# Redesigning an antibody Fv against KhpA

The target is the RNA-binding protein KhpA from unclassified Armatimonadota.

Target sequence: MSLNPLVETLFRLAAQDEDAVSVSDKNDRGTMVYTVNVAPGDVGRVIGKDGRVVQCIRNVVSAVGAKGGSRTVVKVAARD

Starting Fv, numbered sequentially along each chain: VH: EVQLVESGAEVVKPGASVKMSCKASGYTFTNFTMHWIKQTPGQGLEWIGAIDPKNGDTSYTQKFKVKATLTSDKSSSTAYMQLSSLTSEDSAVYFCARDQFPGLGFPGYWGQGTSVTVSS VL: DIVMTQSPASLTVSLGQRATISCRASKSVLVNGTNWLHWYQQRPGQPPKLLIYLGDSLNSGVPARFNGSGSGTDFTLNIHPVEEEDAATYYCQHSREKPYTFGSGTKLEIK

The two are predicted to dock like this:
């Protein structure tokens, strides 16, 4: 089960350039891997000091994923 | 494109001071921390410290707190490092380097290096 | 200060094979689920070039044959397949807390 809409919403809320946010996913041996592209200027914003922002997002996504019986991984990348 | 151009090589005597520059272009200078890194020939890399050009805040590795002084000039988009009381142990290549991403605190764009040679 | 220990100090790898470089931190660099560990390549006469940041994120423009892995205190940079232009010295660096520190470097030669 893909949580793309949830992941996209959370990163759009954290990013300044919402329209540059895109999410792709894949199933890697039962783990759902979400790769989130953001504007280069937003990478620091969505990660946050000491990784605090991205960890909060990962915690929410993980809780929802666990409810649905899947492990989740969220990766952040800079849109080229 | 992001570019960092450092000042030229220096040959100086023990006890002197040297001030080197790092001219930045291709981005908004005040949005990114500037780091300074020392490289000794054949050796590893040492983080000297960093300056936030927006407000002038600095941080230093302890061994460099007396040795190095970091400043910047917003109007010329230039960062500076002054080294004082030079000894032969200060002979090295010195890099300026900008944060890869705003606010994350690790360098991703580097100048070409300024060679400093301290000789008697 | 966090000490970054790299091994080996040098290695020679045949063209097309795998190079494996290790980095160990004296204190965990994992904070809030993020590893504050980065890898640099430095060719002779050039400044360092950022290859991988935050443990396993490939920097823009870096070929996919570079791969970072590990967590906490133990990290690995893999290069496969090794190409001629990969002859360089590789450094790990942490930004977990100030002062930031670098490993002593690993020189890679291609035969």
């Amino acid at each position: 089960m893909s949580l793309n809409p949830l992941v996209e919403t959370l990163f759009r809320l954290a990013a300044q350039d919402e329209d540059a946010v895109s999410v792709s996913d894949k199933n890697d041996r039962g783990t759902m891997v979400y790769t989130v592209n953001v504007a280069p200027g937003d990478v620091g914003r969505v990660i946050g000091k000491d990784g605090r922002v991205v960890q909060c997002i990962r915690n929410v996504v993980s809780a929802v994923g666990a409810k649905g019986g899947s492990r989740t991984v969220v990766k952040v990348a800079a849109r080229d | 494109e992001v570019q960092l151009v450092e000042s030229g090589a220096e040959v100086v005597k023990p006890g002197a001071s040297v001030k080197m520059s790092c001219k930045a272009s291709g981005y908004t200078f005040t949005n990114f921390t500037m780091h300074w890194i020392k490289q000794t020939p054949g050796q590893g890399l040492e983080w000297i410290g960093a300056i936030d050009p927006k407000n002038g805040d600095t941080s230093y590795t302890q061994k460099f707190k007396v040795k190095a002084t970091l400043t910047s000039d917003k109007s010329s988009s230039t960062a500076y490092m002054q080294l004082s009381s030079l000894t032969s142990e200060d002979s090295a290549v010195y890099f300026c380097a900008r944060d890869q991403f705003p606010g994350l605190g690790f360098p991703g764009y580097w100048g070409q290096g300024t060679s400093v040679t301290v000789s008697s | 200060d966090i000490v970054m220990t790299q091994s080996p100090a040098s290695l020679t790898v045949s063209l097309g094979q795998r190079a494996t470089i290790s980095c160990r931190a004296s204190k965990s660099v994992l904070v809030n689920g993020t590893n504050w560990l980065h890898w640099y390549q430095q060719r002779p006469g050039q400044p360092p070039k950022l290859l991988i940041y935050l443990g396993d994120s490939l920097n823009s423009g870096v070929p996919a044959r570079f791969n970072g892995s590990g967590s906490g205190t133990d990290f690995t940079l893999n290069i496969h397949p090794v190409e001629e232009e990969d002859a360089a010295t590789y450094y790990c660096q942490h930004s977990r807390e100030k002062p930031y520190t670098f490993g002593s470097g690993t020189k890679l030669e291609i035969k």

Nothing here has been measured; all structures and effects on binding are computed predictions.

## 1. Heavy L104F/light N32I

Heavy L104, in CDR-H3, rests against target G44. Light N32, in CDR-L1, hydrogen-bonds to the backbone of target D50 and touches G51 and Q55. With both swapped, predicted binding is far weaker than at the start. No reliable pose emerges, so I cannot separate the cost of a bulkier ring from that of a lost amide.

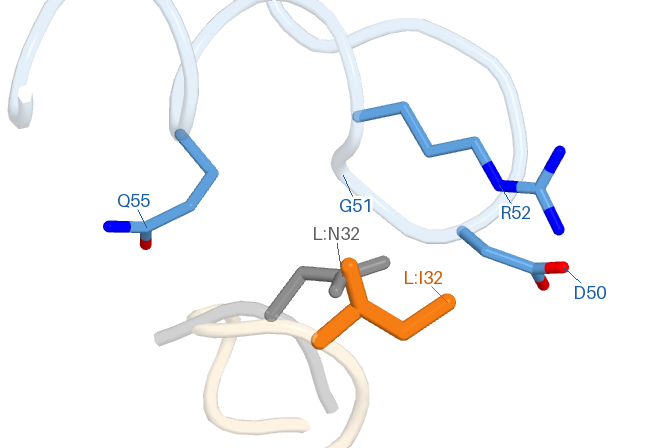
Light N32I near target D50, G51, R52 and Q55, with the old side chain gray, the new one orange and target residues blue. Each close-up shows one of several predicted models, with close polar atoms joined by dashes; the text goes by what most predictions agree on, which may be fewer bonds.

## 2. Light V31W/N32T

These swaps replace V31, which leans on target D50, and N32, which bonds to that residue's backbone. As I read the prediction, this is a large loss for binding. The candidate has no dependable pose. Threonine may be too short to replace the amide, or tryptophan may crowd the loop.

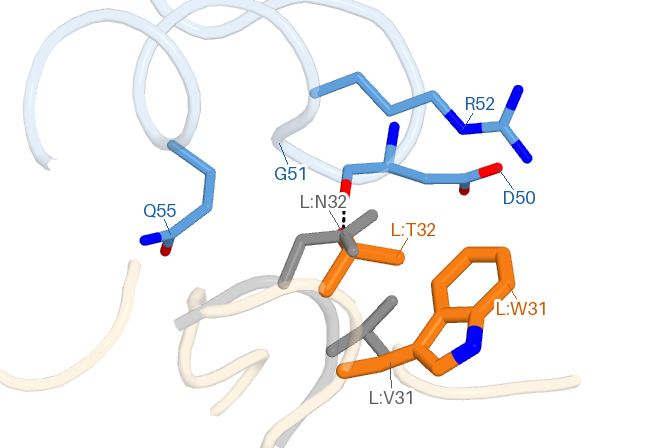
Light V31W/N32T beside target D50, G51, R52 and Q55.

## 3. Heavy G103Q/light G33D

Heavy G103 has no lasting target contact, while the backbone of light G33 hydrogen-bonds to target Q55. After the swaps, predicted affinity is about the same, and the starting design stays. Heavy Q103 finds no steady partner. Light D33 engages target R58 through a salt bridge and a backbone hydrogen bond, perhaps only repaying the cost of desolvating the charges and losing the Q55 bond.

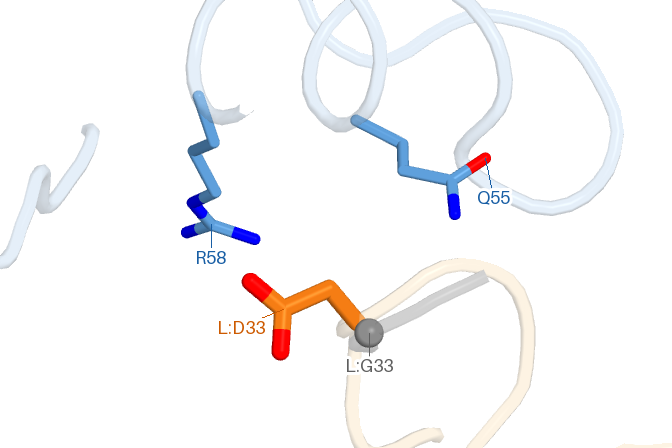
Light G33D with target Q55 and R58.

## 4. Light L54N/D56E

In CDR-L2, L54 grazes target I47 and D56 just reaches target K75. Making the first polar and the second longer appears detrimental to modelled binding. The complex cannot be placed with confidence, and such faint original contacts do little to explain the loss.

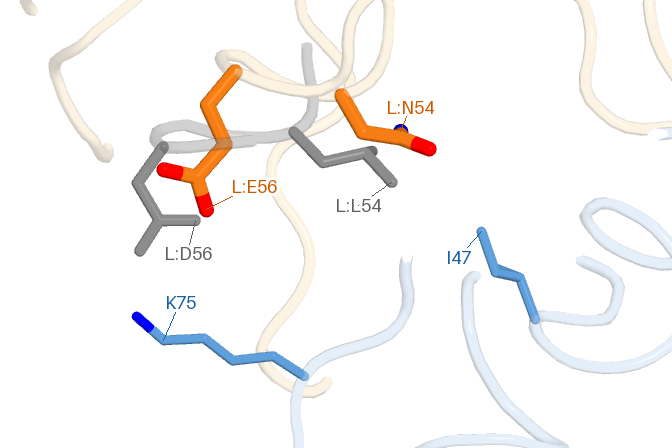
Light L54N/D56E with target I47 and K75.

## 5. Heavy F101Y/light D56Y

Tyrosines replace heavy F101, whose ring lies against target V43 and A78, and light D56, at the fringe of target K75. This candidate's predicted binding is weaker than that of the best design so far. Its pose is uncertain. A hydroxyl could be unwelcome on that nonpolar patch, though removing an acid near a lysine could also matter.

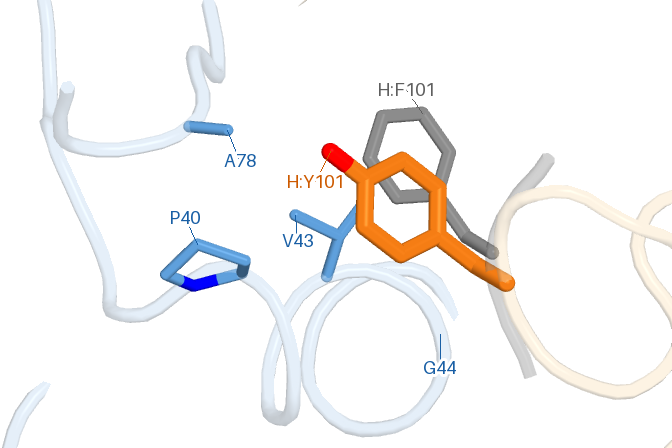
Heavy F101Y among target P40, V43, G44 and A78.

## 6. Heavy F101Q/light G33N

Amides now replace the heavy-chain ring on target V43 and A78 and the light-chain glycine bonded to target Q55. To my eye, the prediction is a severe loss for binding. Without a credible pose, I can only suspect that glutamine is a poor substitute for a broad hydrophobic face; the light swap may contribute too.

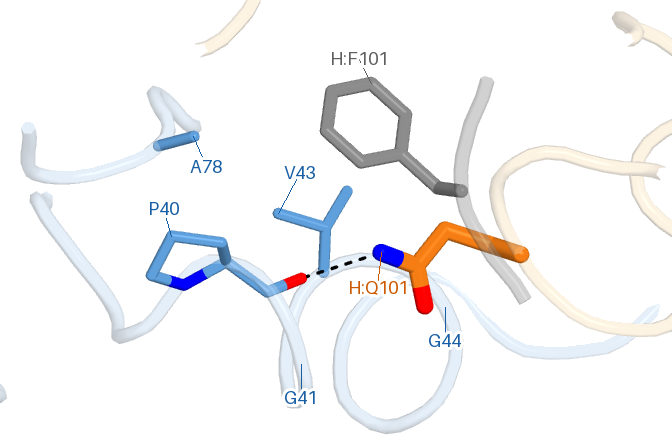
Heavy F101Q among target P40, G41, V43, G44 and A78.

## 7. Light V31L/T34Q

Both swaps lengthen CDR-L1 side chains: V31 touches target D50, and T34 hydrogen-bonds to target R58. After V31L/T34Q, computed affinity is higher, and this becomes the best design so far. Light L31 stays on D50, while light Q34 keeps the R58 bond and also reaches target V54. The extra reach plausibly tightens the fit, though neither swap is tested alone.

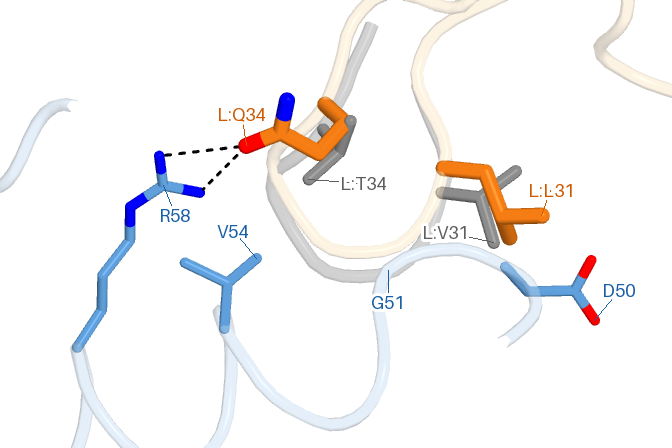
Light V31L/T34Q with target D50, G51, V54 and R58.

## 8. Heavy D99A/G105D

This pair moves an acid along CDR-H3, between positions that have no steady contact with the target. It appears beneficial to predicted binding and is carried forward. Neither new residue engages the target, but heavy P102 now meets target G41, and light N32 meets target R52. I infer an indirect effect, perhaps a change in how the loop sits.

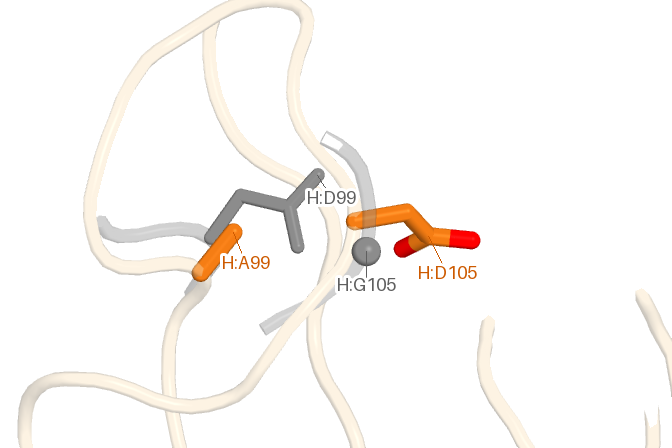
Heavy D99A/G105D, with no target residue close enough to draw.

## 9. Light G33I/Q34I/Y100N

At this stage the backbone of light G33 hydrogen-bonds to target Q55 and R58, light Q34 bonds to R58, and light Y100, in CDR-L3, has no stable partner. The triple variant is predicted to bind more strongly than the best design so far, and takes its place.

Light I33 lies across target V54, Q55 and R58, and light I34 against target I47 and V54. Elsewhere, light D56 gains a salt bridge to target K75, while light N32 leaves target R52. Burying nonpolar surface probably outweighs the surrendered hydrogen bonds, although the three swaps share the credit.

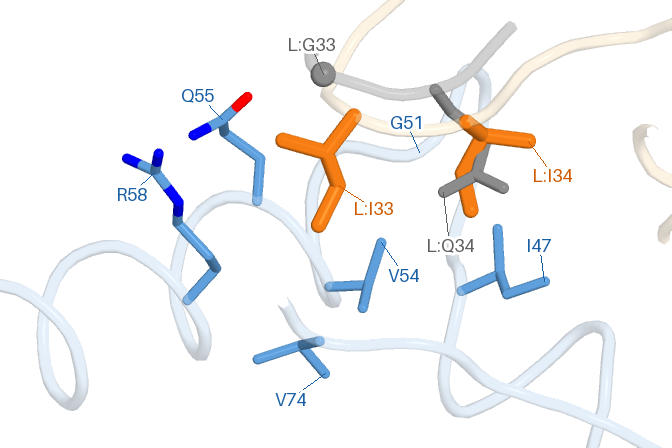
Light G33I/Q34I with target I47, G51, V54, Q55, R58 and V74.

## 10. Light L31R/N32L/Y53F

Light L31 and N32 both sit on target D50, with N32 bonded to its backbone. Y53, in CDR-L2, hydrogen-bonds to the backbone of target A78. I see a large predicted loss for binding here. No trustworthy pose results, but neither leucine nor phenylalanine can make a side-chain hydrogen bond, which may explain much of it.

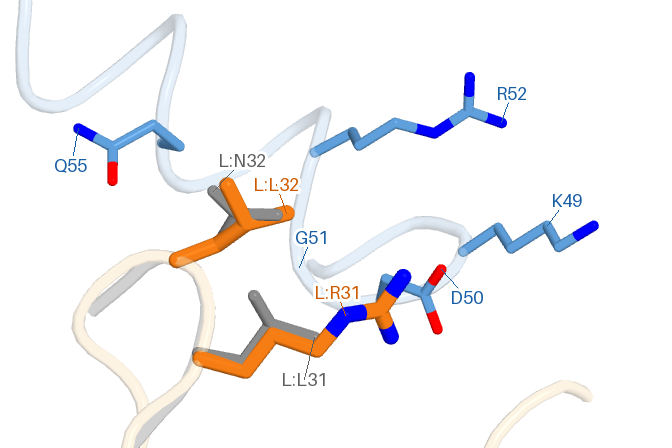
Light L31R/N32L, laid onto the earlier design's pose, near target K49, D50, G51, R52 and Q55.

## 11. Heavy L104Q/light Y53N

These swaps replace the leucine covering target G44 and the tyrosine bonded to target A78. Afterward, expected affinity is far lower. Yet heavy Q104 hydrogen-bonds to the target backbone at G44 and G48, and light N53 keeps the A78 bond. The heavy chain gains contacts at target R79 and D80 while F101 and P102 let go of target P40 and G41. That suggests a shifted fit for which new hydrogen bonds do not compensate.

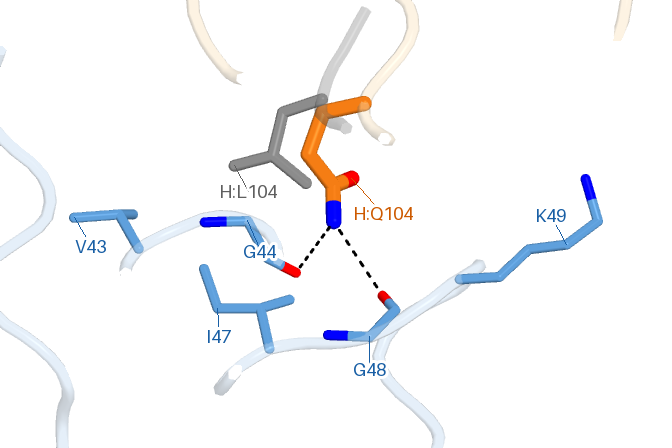
Heavy L104Q with target V43, G44, I47, G48 and K49.

## 12. Heavy P102S/light S57W

Heavy P102 sits against target G41, and light S57 only brushes target V76 and A77. The pair appears strongly detrimental to computed binding. Light W57 settles on target I47 and V76, but heavy S102 merely skims target G44. Light I34 loses target I47, and both heavy F101 and light Y53 lose their hold on target A78. The indole may displace its neighbors, or CDR-H3 may miss proline's rigidity.

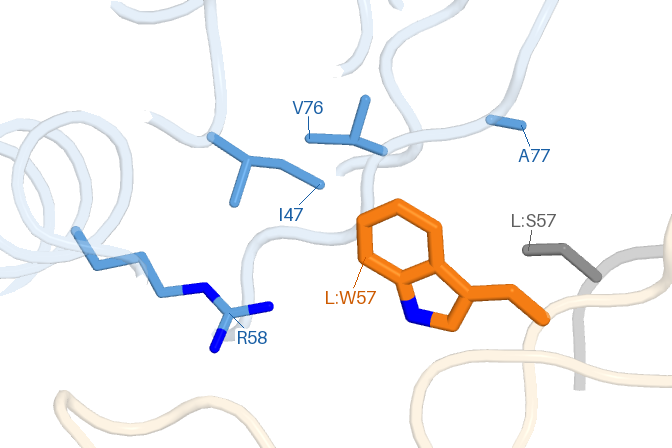
Light S57W with target I47, R58, V76 and A77.

## 13. Heavy F101V/light N32S

Both side chains shrink: heavy F101 spans target P40, V43 and A78, and light N32 holds the backbone of target D50. This candidate's modelled binding is far weaker than that of the best design so far. Its pose is unresolved. Each swap keeps the general polarity of its position, so I suspect that size and reach matter too.

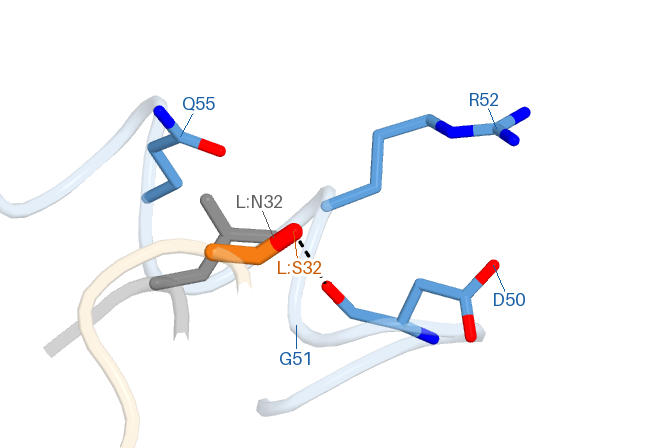
Light N32S beside target D50, G51, R52 and Q55.

## 14. Heavy L104V/light L31I/Y53S

Heavy L104 touches target G44, light L31 touches target D50, and light Y53 bonds to target A78. As I see it, swapping all three is a major loss for predicted binding. Heavy V104 meets target V43 instead, light I31 stays on D50, and light S53 scarcely reaches A78. Light S57 takes over the A78 backbone bond, but light N32 and W36 lose their packing against D50. The shorter side chains may let the Fv tilt.

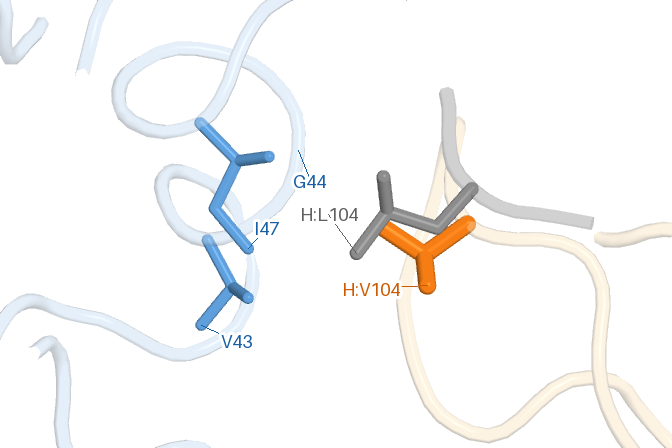
Heavy L104V with target V43, G44 and I47.

## 15. Heavy D52N/light I33D

Heavy D52, in CDR-H2, has no persistent contact, whereas light I33 covers target V54, Q55 and R58. After these swaps, predicted affinity is much lower. Heavy N52 remains unengaged, and light D33 again forms a salt bridge and backbone bond with R58. Meanwhile heavy F101 loses target P40, light I34 loses target I47, and light Y53 loses its bond to target A78. Aspartate roughly matched glycine in candidate 3, so the likely cost here is isoleucine's packing, though both comparisons include a second swap.

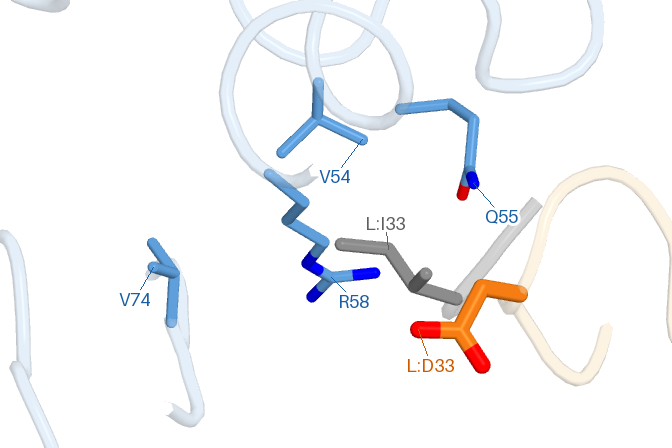
Light I33D with target V54, Q55, R58 and V74.

## 16. Heavy P102K/light Y53F

This candidate replaces the proline on target G41 and removes the hydroxyl from the tyrosine bonded to target A78. The combination appears highly detrimental to modelled binding. Heavy K102 only grazes target G44, and light F53 hardly meets target V76 and A78. Light S57 gains a bond to the V76 backbone, but heavy F101 slips off target P40 and light I34 off target I47. Either swap could be loosening the surrounding interface.

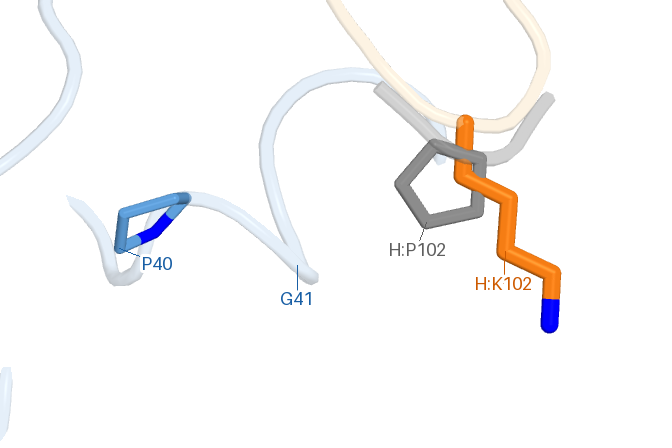
Heavy P102K near target P40 and G41.

## The final design and what the target wants

Candidate 9 is the best overall, with far stronger predicted binding than the start. It carries heavy D99A/G105D and light V31L/G33I/T34I/Y100N, and its interface is modelled with confidence.

Final sequence: VH: EVQLVESGAEVVKPGASVKMSCKASGYTFTNFTMHWIKQTPGQGLEWIGAIDPKNGDTSYTQKFKVKATLTSDKSSSTAYMQLSSLTSEDSAVYFCARAQFPGLDFPGYWGQGTSVTVSS VL: DIVMTQSPASLTVSLGQRATISCRASKSVLLNIINWLHWYQQRPGQPPKLLIYLGDSLNSGVPARFNGSGSGTDFTLNIHPVEEEDAATYYCQHSREKPNTFGSGTKLEIK

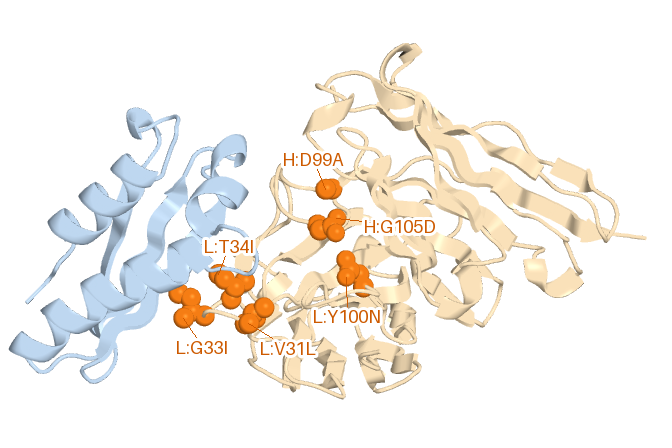
The whole final complex, with the target pale blue, the binder pale orange and side chains that differ from the start as orange spheres.

The predictions favor hydrophobic coverage held in register by a few polar contacts. In the light chain, that means branched nonpolar residues at 33 and 34 over target I47, V54, Q55 and R58, flanked by L31 and W36 against target D50. The polar anchors are the light N32 amide on the backbone of target D50, the light Y53 hydroxyl on the backbone of target A78, and light D56 paired with target K75.

In the heavy chain, they favor phenylalanine at 101 over target P40, V43 and A78, proline at 102 on target G41, and leucine at 104 on target G44. Heavy A99 and D105 together seem to help indirectly.

Because every candidate combines swaps, these individual preferences remain inferences. On that evidence, avoid replacing light N32 or Y53, resizing or adding polarity to heavy F101, P102 and L104, and trading snug nonpolar packing for an extra hydrogen bond or salt bridge.